Reading a nanobody interface with a MafI family immunity protein

The target is a MafI family immunity protein from an unclassified Mycobacterium, or possibly one domain of it. The site is a largely helical surface with adjoining loops, mixing charged and hydrophobic side chains. Every structure and binding outcome here is computed rather than measured.

The target sequence is: MSLLERLAEMLRLFEGRVPERDIAIAREFLDVGEYGVALEQLTYALTEYEAVPLRTSERAELLDLAHTMGIERSVEQIGDCPPYSDEQ

The starting binder, a 120-residue nanobody, is: QVQLQESGGGLVQAGGSLRLSCAASGSTSSVQYMDWDRQAPGKQRELVATIDKGGGTDYADSVKGRFTISRDNAKNTVYLQMNSLKPEDTAVYYCNAIEIRRGIGAINYWGQGTQVTVSS

A model of the two together, with the target as the first chain:
Amino acid sequence: MSLLERLAEMLRLFEGRVPERDIAIAREFLDVGEYGVALEQLTYALTEYEAVPLRTSERAELLDLAHTMGIERSVEQIGDCPPYSDEQ
Amino acid sequence: QVQLQESGGGLVQAGGSLRLSCAASGSTSSVQYMDWDRQAPGKQRELVATIDKGGGTDYADSVKGRFTISRDNAKNTVYLQMNSLKPEDTAVYYCNAIEIRRGIGAINYWGQGTQVTVSS
């Protein structure tokens, strides 16, 4: 899958779990091809308020995206998210 | 650079009303969103209300139907009308402006906060 498709799926998965304005901001950057910025906006939103719990599959995909694009701050923010309650 | 100044906080009895104001100054043309957040002692900061440049609004479930965010573009000022106040609304309320810059992302500017205290 392309970076576009992978990022679009992540934004869809986090609808309702982060503020909708943050999804809108990330989607606008995705739409203009600024994929690194789109990821940065999503991972910022994950820790902007109470840190969003992540499923194992969500954490793995976000980390792979961040490593693929070389975005160390996003790796840190993903690491600040707790595990989803049913998996810990 | 964007500067924000909140006002309108104070002490009010439960069931009462307050109107908060947030005056924005500086380079505001790229500001796309303005928020009210709040933080009670010992709790994490939470989003209360958002207004976008086109006037679209969104609210936390805990304040829907009681609080209204609005803006006056001529004054670069955003308001939070708070009705039917509850002791649980007691917090420092912060104004936040979100500037969108291509190549960079969202840049947040914060006011100093205004205390709202709701007594029972």

Numbering runs sequentially along each chain, not by an antibody scheme. In the starting model, the binder's Tyr33, Asp35, Thr50 and Ile98 surround the target's Arg21, with Asp35 forming a salt bridge. The binder's CDR3 covers the target's Ile25 and Phe29 and reaches Glu34, while its framework meets the target's Pro19 and the loop from Glu48 to Glu50. Each step mutates the parent sequence, meaning the best design so far.

What is the verdict on I104L+G105F, in CDR3? It is predicted to be strongly detrimental. Leu104, like the isoleucine, only grazes the target, while Phe105 rests against the target's Val37. However, the binder's Arg102 loses its salt bridge to the target's Glu34, and Gly103 loses its backbone hydrogen bond to the same residue. The pair seems to displace the loop.

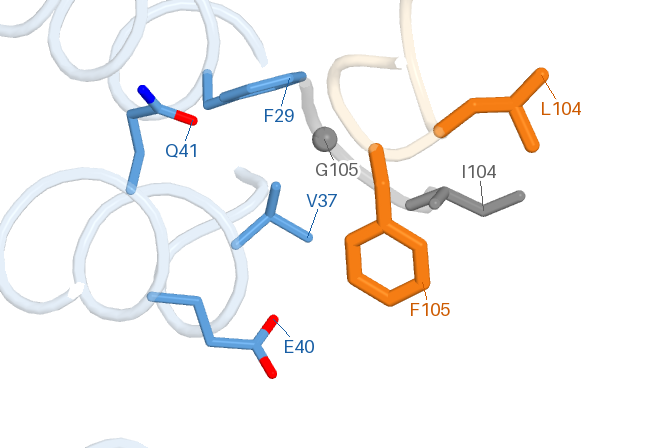
I104L+G105F near the target's Phe29, Val37, Glu40 and Gln41, with old side chains gray, new ones orange and target residues blue. These views use one predicted model apiece and draw its polar contacts as dashes; some don't hold up in repeat predictions, and the text doesn't count them.

Is there any binding penalty from G105D? Yes, a penalty is predicted. Aspartate brushes the target's Phe29 and Val37, as glycine did. The binder gains contacts at Leu47 and Ile98, but loses Gln44's contact with the target's Glu50 and, again, both bonds to Glu34. The loop may need glycine's small size or flexibility here.

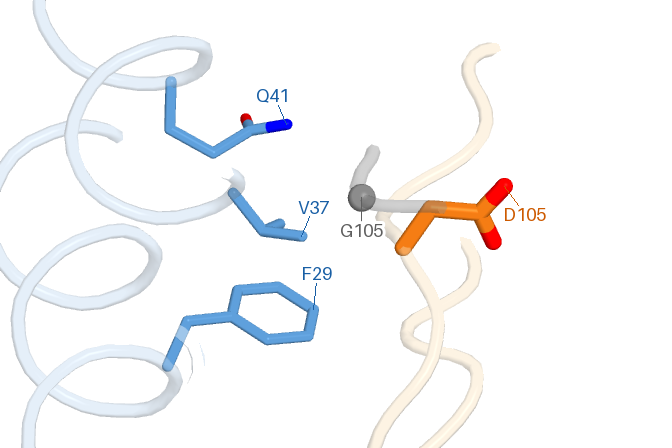
G105D with the target's Phe29, Val37 and Gln41.

Does the Y33K variant bind less or more avidly than the parent sequence? Far less avidly, the prediction says. Tyr33 in CDR1 lies against the target's Arg21 and Ile25, and with lysine no reliable binding arrangement emerges. Lysine probably cannot replace the ring's broad surface, and it brings positive charge close to an arginine.

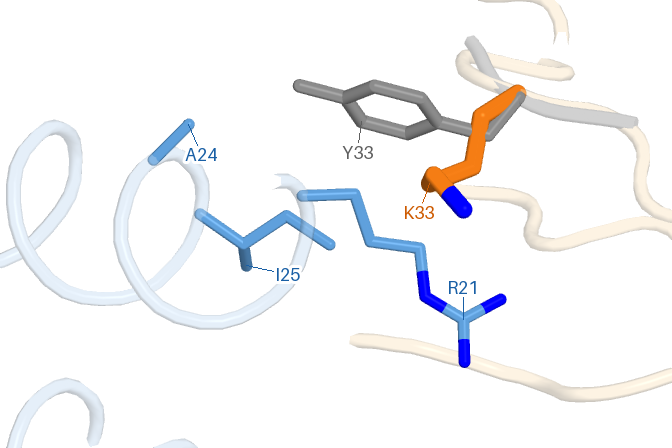
Y33K laid onto the earlier design's pose, with the target's Arg21, Ala24 and Ile25.

Would you expect R101P+A106I to destabilise the complex? Yes, it is likely destabilised, and severely. In CDR3, Arg101 skims the target's Phe29 and Ala106 sits against Ile25, whereas the variant cannot be placed with confidence. Proline could constrain the backbone, or isoleucine could crowd a small space; this step cannot separate the two.

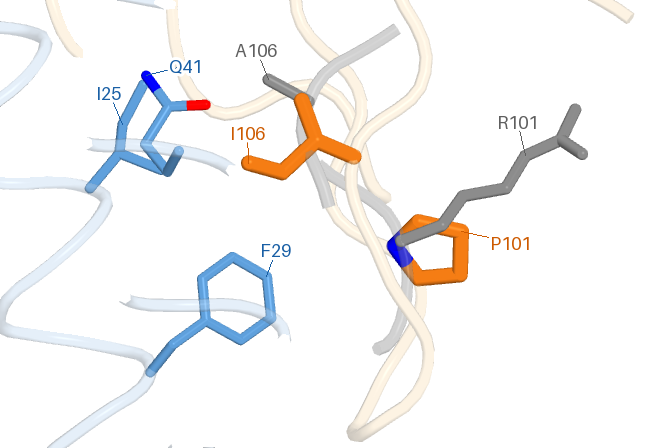
R101P+A106I with the target's Ile25, Phe29 and Gln41.

Does the I104N variant bind more tightly than the parent sequence? No, its modelled binding is weaker. Ile104 has only glancing contact with the target's Val37 and Gln41, and asparagine makes no lasting contact. Even at this edge of the interface, a hydrophobic side chain may help.

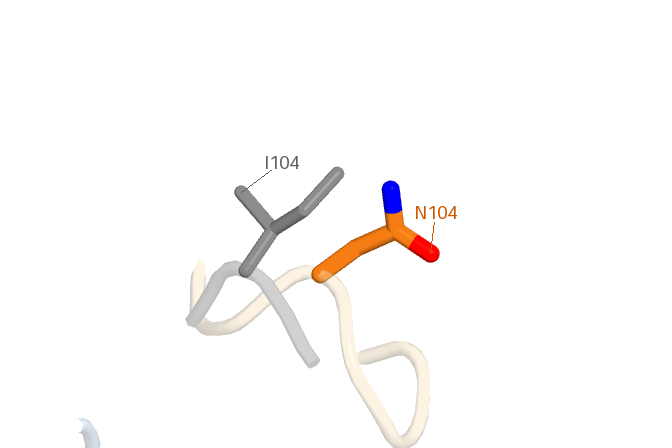
I104N, with no target residue close enough to be drawn.

What would you expect Q32R+D52S to do to binding strength, if anything? Probably strengthen it. Gln32 in CDR1 has no steady partner, but Arg32 forms a salt bridge with the target's Glu28. Position 52 in CDR2 makes no consistent contact before or after, and the binder's Gln44 leaves the target's Glu50. The bridge is a plausible contributor, but so is removing a negative charge from a binder facing an acidic target. Both mutations enter the parent sequence.

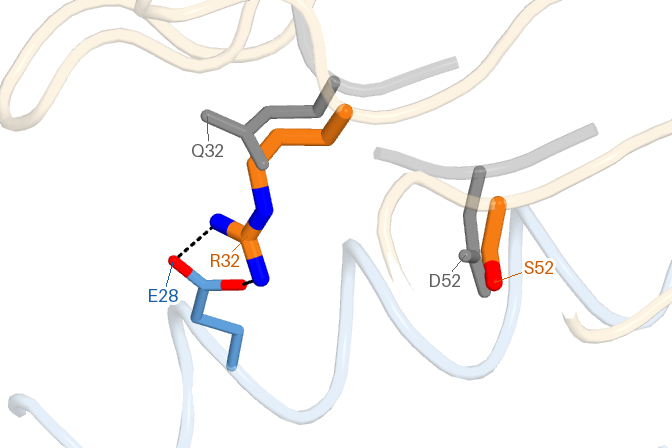
Q32R+D52S with the target's Glu28.

What is the verdict on D35V+I98R? It is computed to be highly detrimental. Asp35 in CDR1 and Ile98 in CDR3 both touch the target's Arg21, and the variant has no dependable docked structure. Valine removes the countercharge while arginine adds a like charge, so either mutation could be responsible.

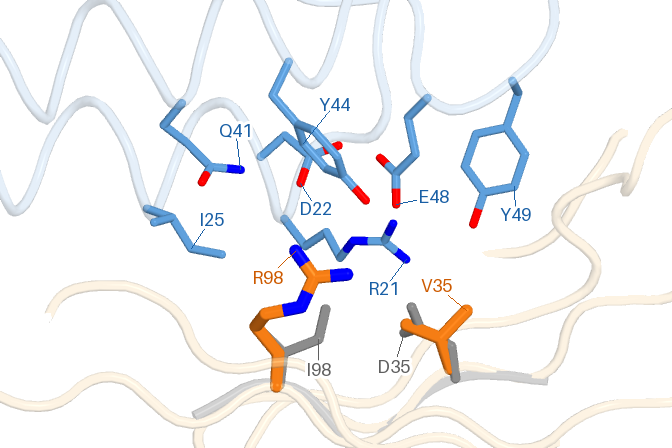
D35V+I98R laid onto the earlier design's pose, with target residues including Arg21, Asp22, Ile25 and Tyr44.

Does N108I carry any binding penalty? Yes, a large one in the prediction. Asn108 in CDR3 only brushes the target's Tyr44, and isoleucine presses against it more fully, while the binder's Arg102 loses some contact with the target's Glu34. These small shifts do not explain so large a loss.

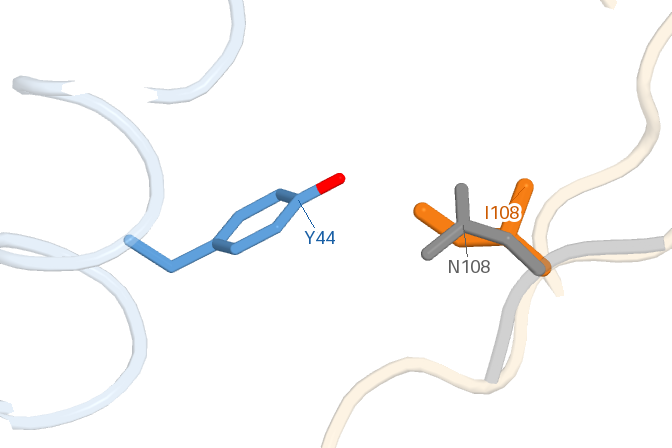
N108I with the target's Tyr44.

Will the R32K variant bind less or more avidly than the parent sequence? About equally avidly, by the calculation. The salt bridge to the target's Glu28 gives way to a light touch, so a nearby positive charge may be enough without a well-formed pair. The parent sequence keeps arginine.

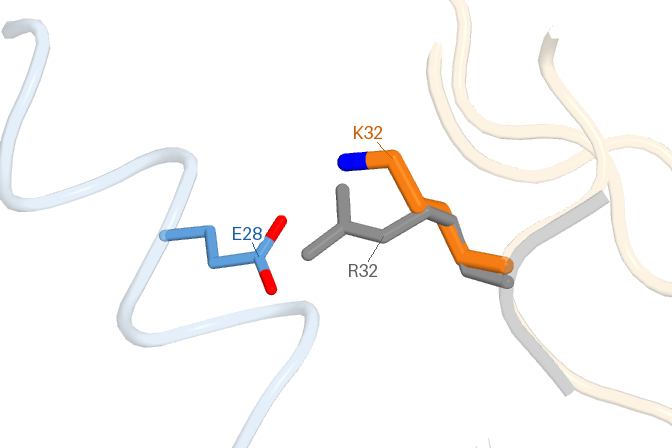
R32K with the target's Glu28.

Would you expect R32N to destabilise the complex? Yes, it is likely to be greatly destabilised. Asparagine is short and neutral, a poor stand-in for the arginine that pairs with the target's Glu28, and the model finds no convincing fit. Together with lysine, this suggests a preference for a long, positive side chain, although the starting design did dock with glutamine.

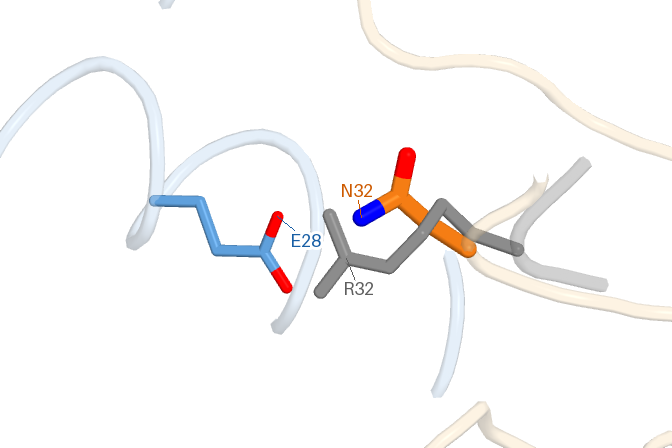
R32N with the target's Glu28.

Does the I100Y+G105V variant bind more tightly than the parent sequence? No, binding is predicted to be much weaker. In CDR3, Ile100 nestles against the target's Ile25 and Phe29, and Gly105 lies lightly beside Phe29 and Val37. The variant's placement is uncertain. Both mutations add bulk around the same hydrophobic patch, so crowding by either is plausible.

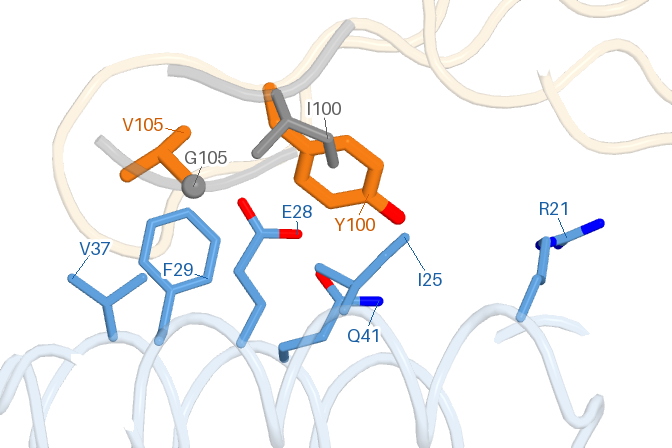
I100Y+G105V laid onto the earlier design's pose, with target residues including Ile25, Phe29 and Val37.

What should R102N do to the strength of binding? Probably weaken it. Arg102 in CDR3 lies along the target's Val32 and Glu34 and forms a salt bridge with the latter. Asparagine keeps no steady contact, presumably because it lacks both the reach and the charge.

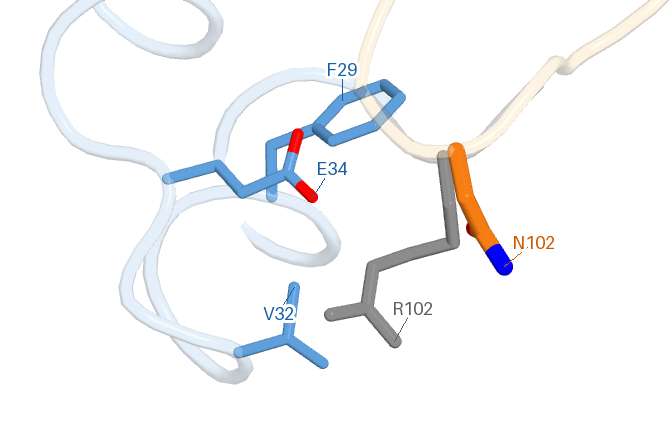
R102N with the target's Phe29, Val32 and Glu34.

What is the verdict on D58E, in CDR2? It is predicted to be beneficial. Asp58 only just reaches the target's Glu20, whereas Glu58 settles against Pro19 and Glu20 and hydrogen bonds to the backbone of Glu20 and Arg21. Backbone NH groups at the start of a helix are good partners for a carboxylate. The extra methylene appears to bring them within reach, outweighing the nearby negative charge of Glu20. Glu58 joins the parent sequence.

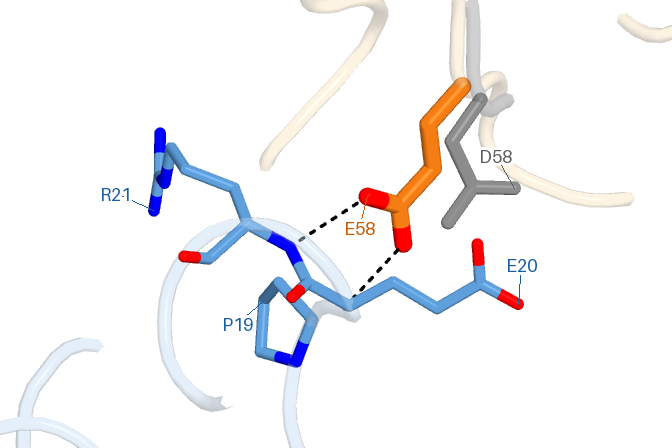
D58E with the target's Pro19, Glu20 and Arg21.

Is there any binding penalty from E58H? Yes, the model predicts one. Histidine removes the like charge beside the target's Glu20, but it holds none of glutamate's contacts, including the backbone hydrogen bonds. Those bonds seem to be worth more than relief from the repulsion.

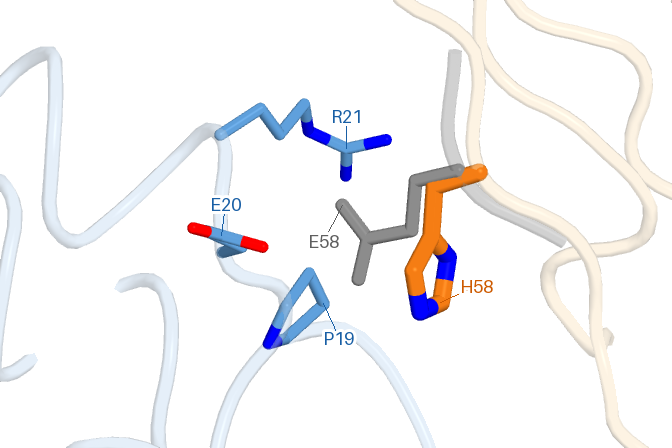
E58H with the target's Pro19, Glu20 and Arg21.

Does the I100L variant bind less or more avidly than the parent sequence? More avidly, according to the prediction. Leucine covers the target's Ile25 and Phe29, just as isoleucine does. Elsewhere, the binder's Leu47 and Thr50 gain contact with the target's Arg21, and Gln44 returns to Glu50. Moving the side chain's branch point without adding bulk may let the whole binder seat better. Leu100 is carried forward.

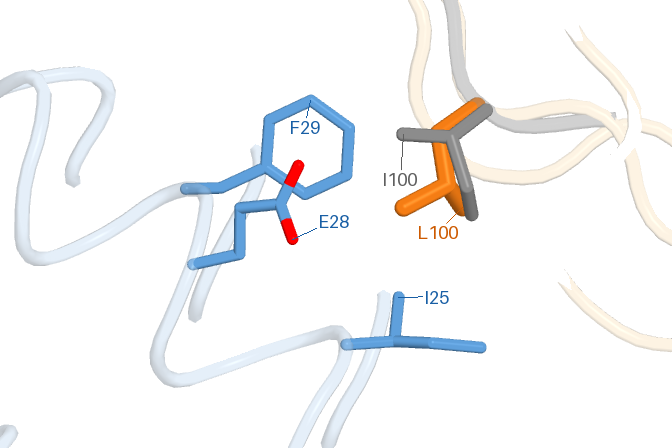
I100L with the target's Ile25, Glu28 and Phe29.

Would you expect R32L+Y33E to destabilise the complex? Yes, it is likely destabilised by a wide margin. The pair removes the charge that meets the target's Glu28 and the ring that covers Arg21 and Ile25, and no trustworthy complex results. Both positions have proved sensitive on their own, so the loss cannot be assigned to one.

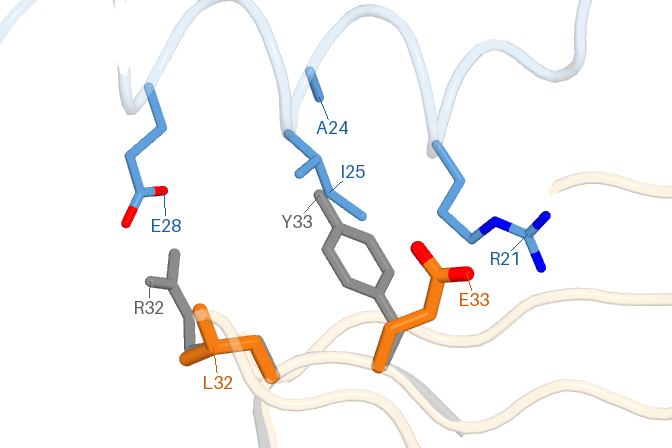
R32L+Y33E laid onto the earlier design's pose, with the target's Arg21, Ala24, Ile25 and Glu28.

Does the N96T+G103Q variant bind more tightly than the parent sequence? No, its computed binding is weaker. In CDR3, threonine gives up Asn96's faint contact with the target's Arg21. Gln103 leans on the target's Glu34 but lacks glycine's backbone hydrogen bond, and the binder's Arg102 loses both Val32 and Glu34. The loop tip may have rearranged, though neither mutation is tested alone.

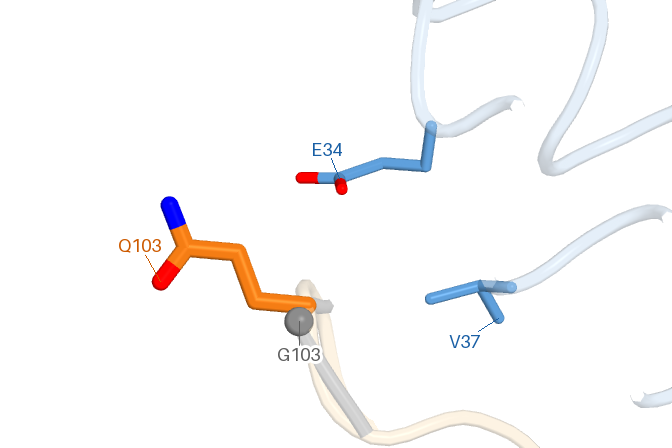
G103Q with the target's Glu34 and Val37.

What would you expect I104L alone to do to binding strength? Probably next to nothing. Leucine grazes the target's Val37 and Gln41 as isoleucine does. The binder loses Gln44's contact with the target's Glu50 and a backbone hydrogen bond from Ala106 to the target's Gln41, at no clear cost. This points to G105F as the likelier trouble in the first step, although the parent sequence has since changed. Ile104 stays.

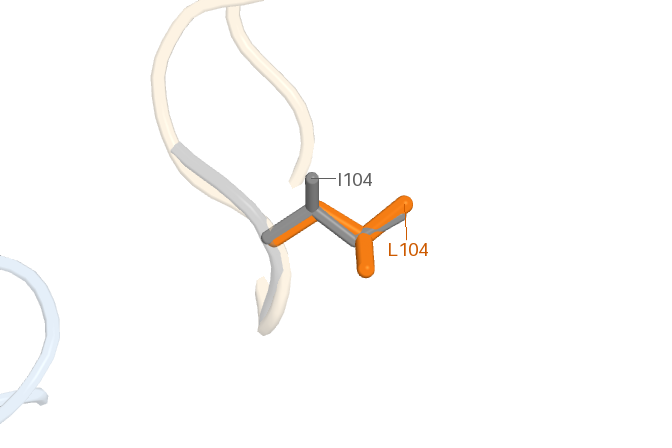
I104L, with no target residue near enough to be shown.

What is the verdict on D35Y? It is predicted to be very detrimental. Asp35 sits against the target's Arg21 and forms a salt bridge with it, and with tyrosine the binder finds no well-defined position. Lost charge, added bulk or both could account for this.

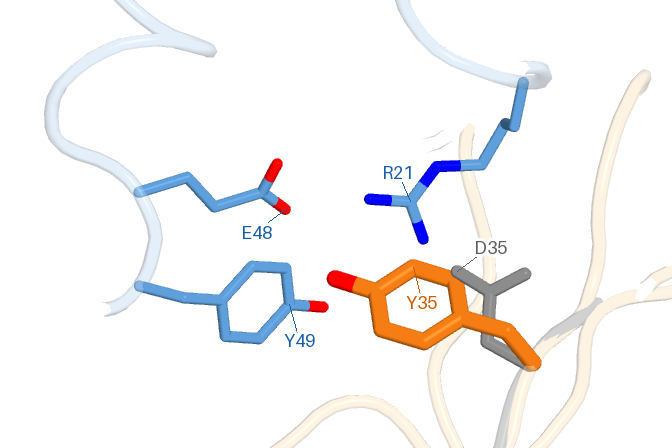
D35Y laid onto the earlier design's pose, with the target's Arg21, Glu48 and Tyr49.

The best design overall carries Q32R+D52S+D58E+I100L. It is predicted to bind far better than the starting design, and its interface is modelled with confidence.

Its sequence is: QVQLQESGGGLVQAGGSLRLSCAASGSTSSVRYMDWDRQAPGKQRELVATISKGGGTEYADSVKGRFTISRDNAKNTVYLQMNSLKPEDTAVYYCNAIELRRGIGAINYWGQGTQVTVSS

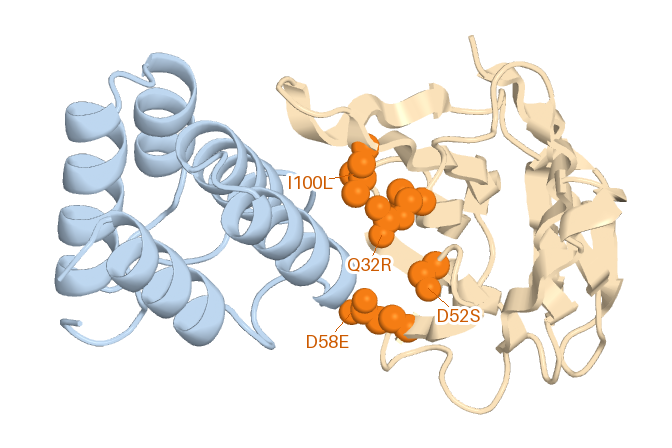
The whole final complex, with the target pale blue, the binder pale orange and the side chains that differ from the start as orange spheres.

So what does this target want from a binder? The predictions favor enclosing its Arg21 with an aromatic ring at binder position 33, a small acid at 35 and the hydrophobic Ile98 alongside. They favor glutamate at 58 to reach the backbone of the target's Glu20 and Arg21, arginine or lysine at 32 facing Glu28, and arginine at 102 facing Glu34. The target's Ile25 and Phe29 are best served by leucine at 100, while either isoleucine or leucine suits 104. The binder's Asp37, Arg45 and Leu47 also meet the target's Tyr49, though their importance is untested.

The predictions argue against lysine at 33, tyrosine at 35, isoleucine at 108 and asparagine at 32, 102 or 104. They also favor keeping the glycines at 103 and 105, since every variant that replaces one fares worse, albeit usually alongside another mutation. Above all, they discourage trading the charge pairs at the target's Arg21 and Glu34 for extra bulk.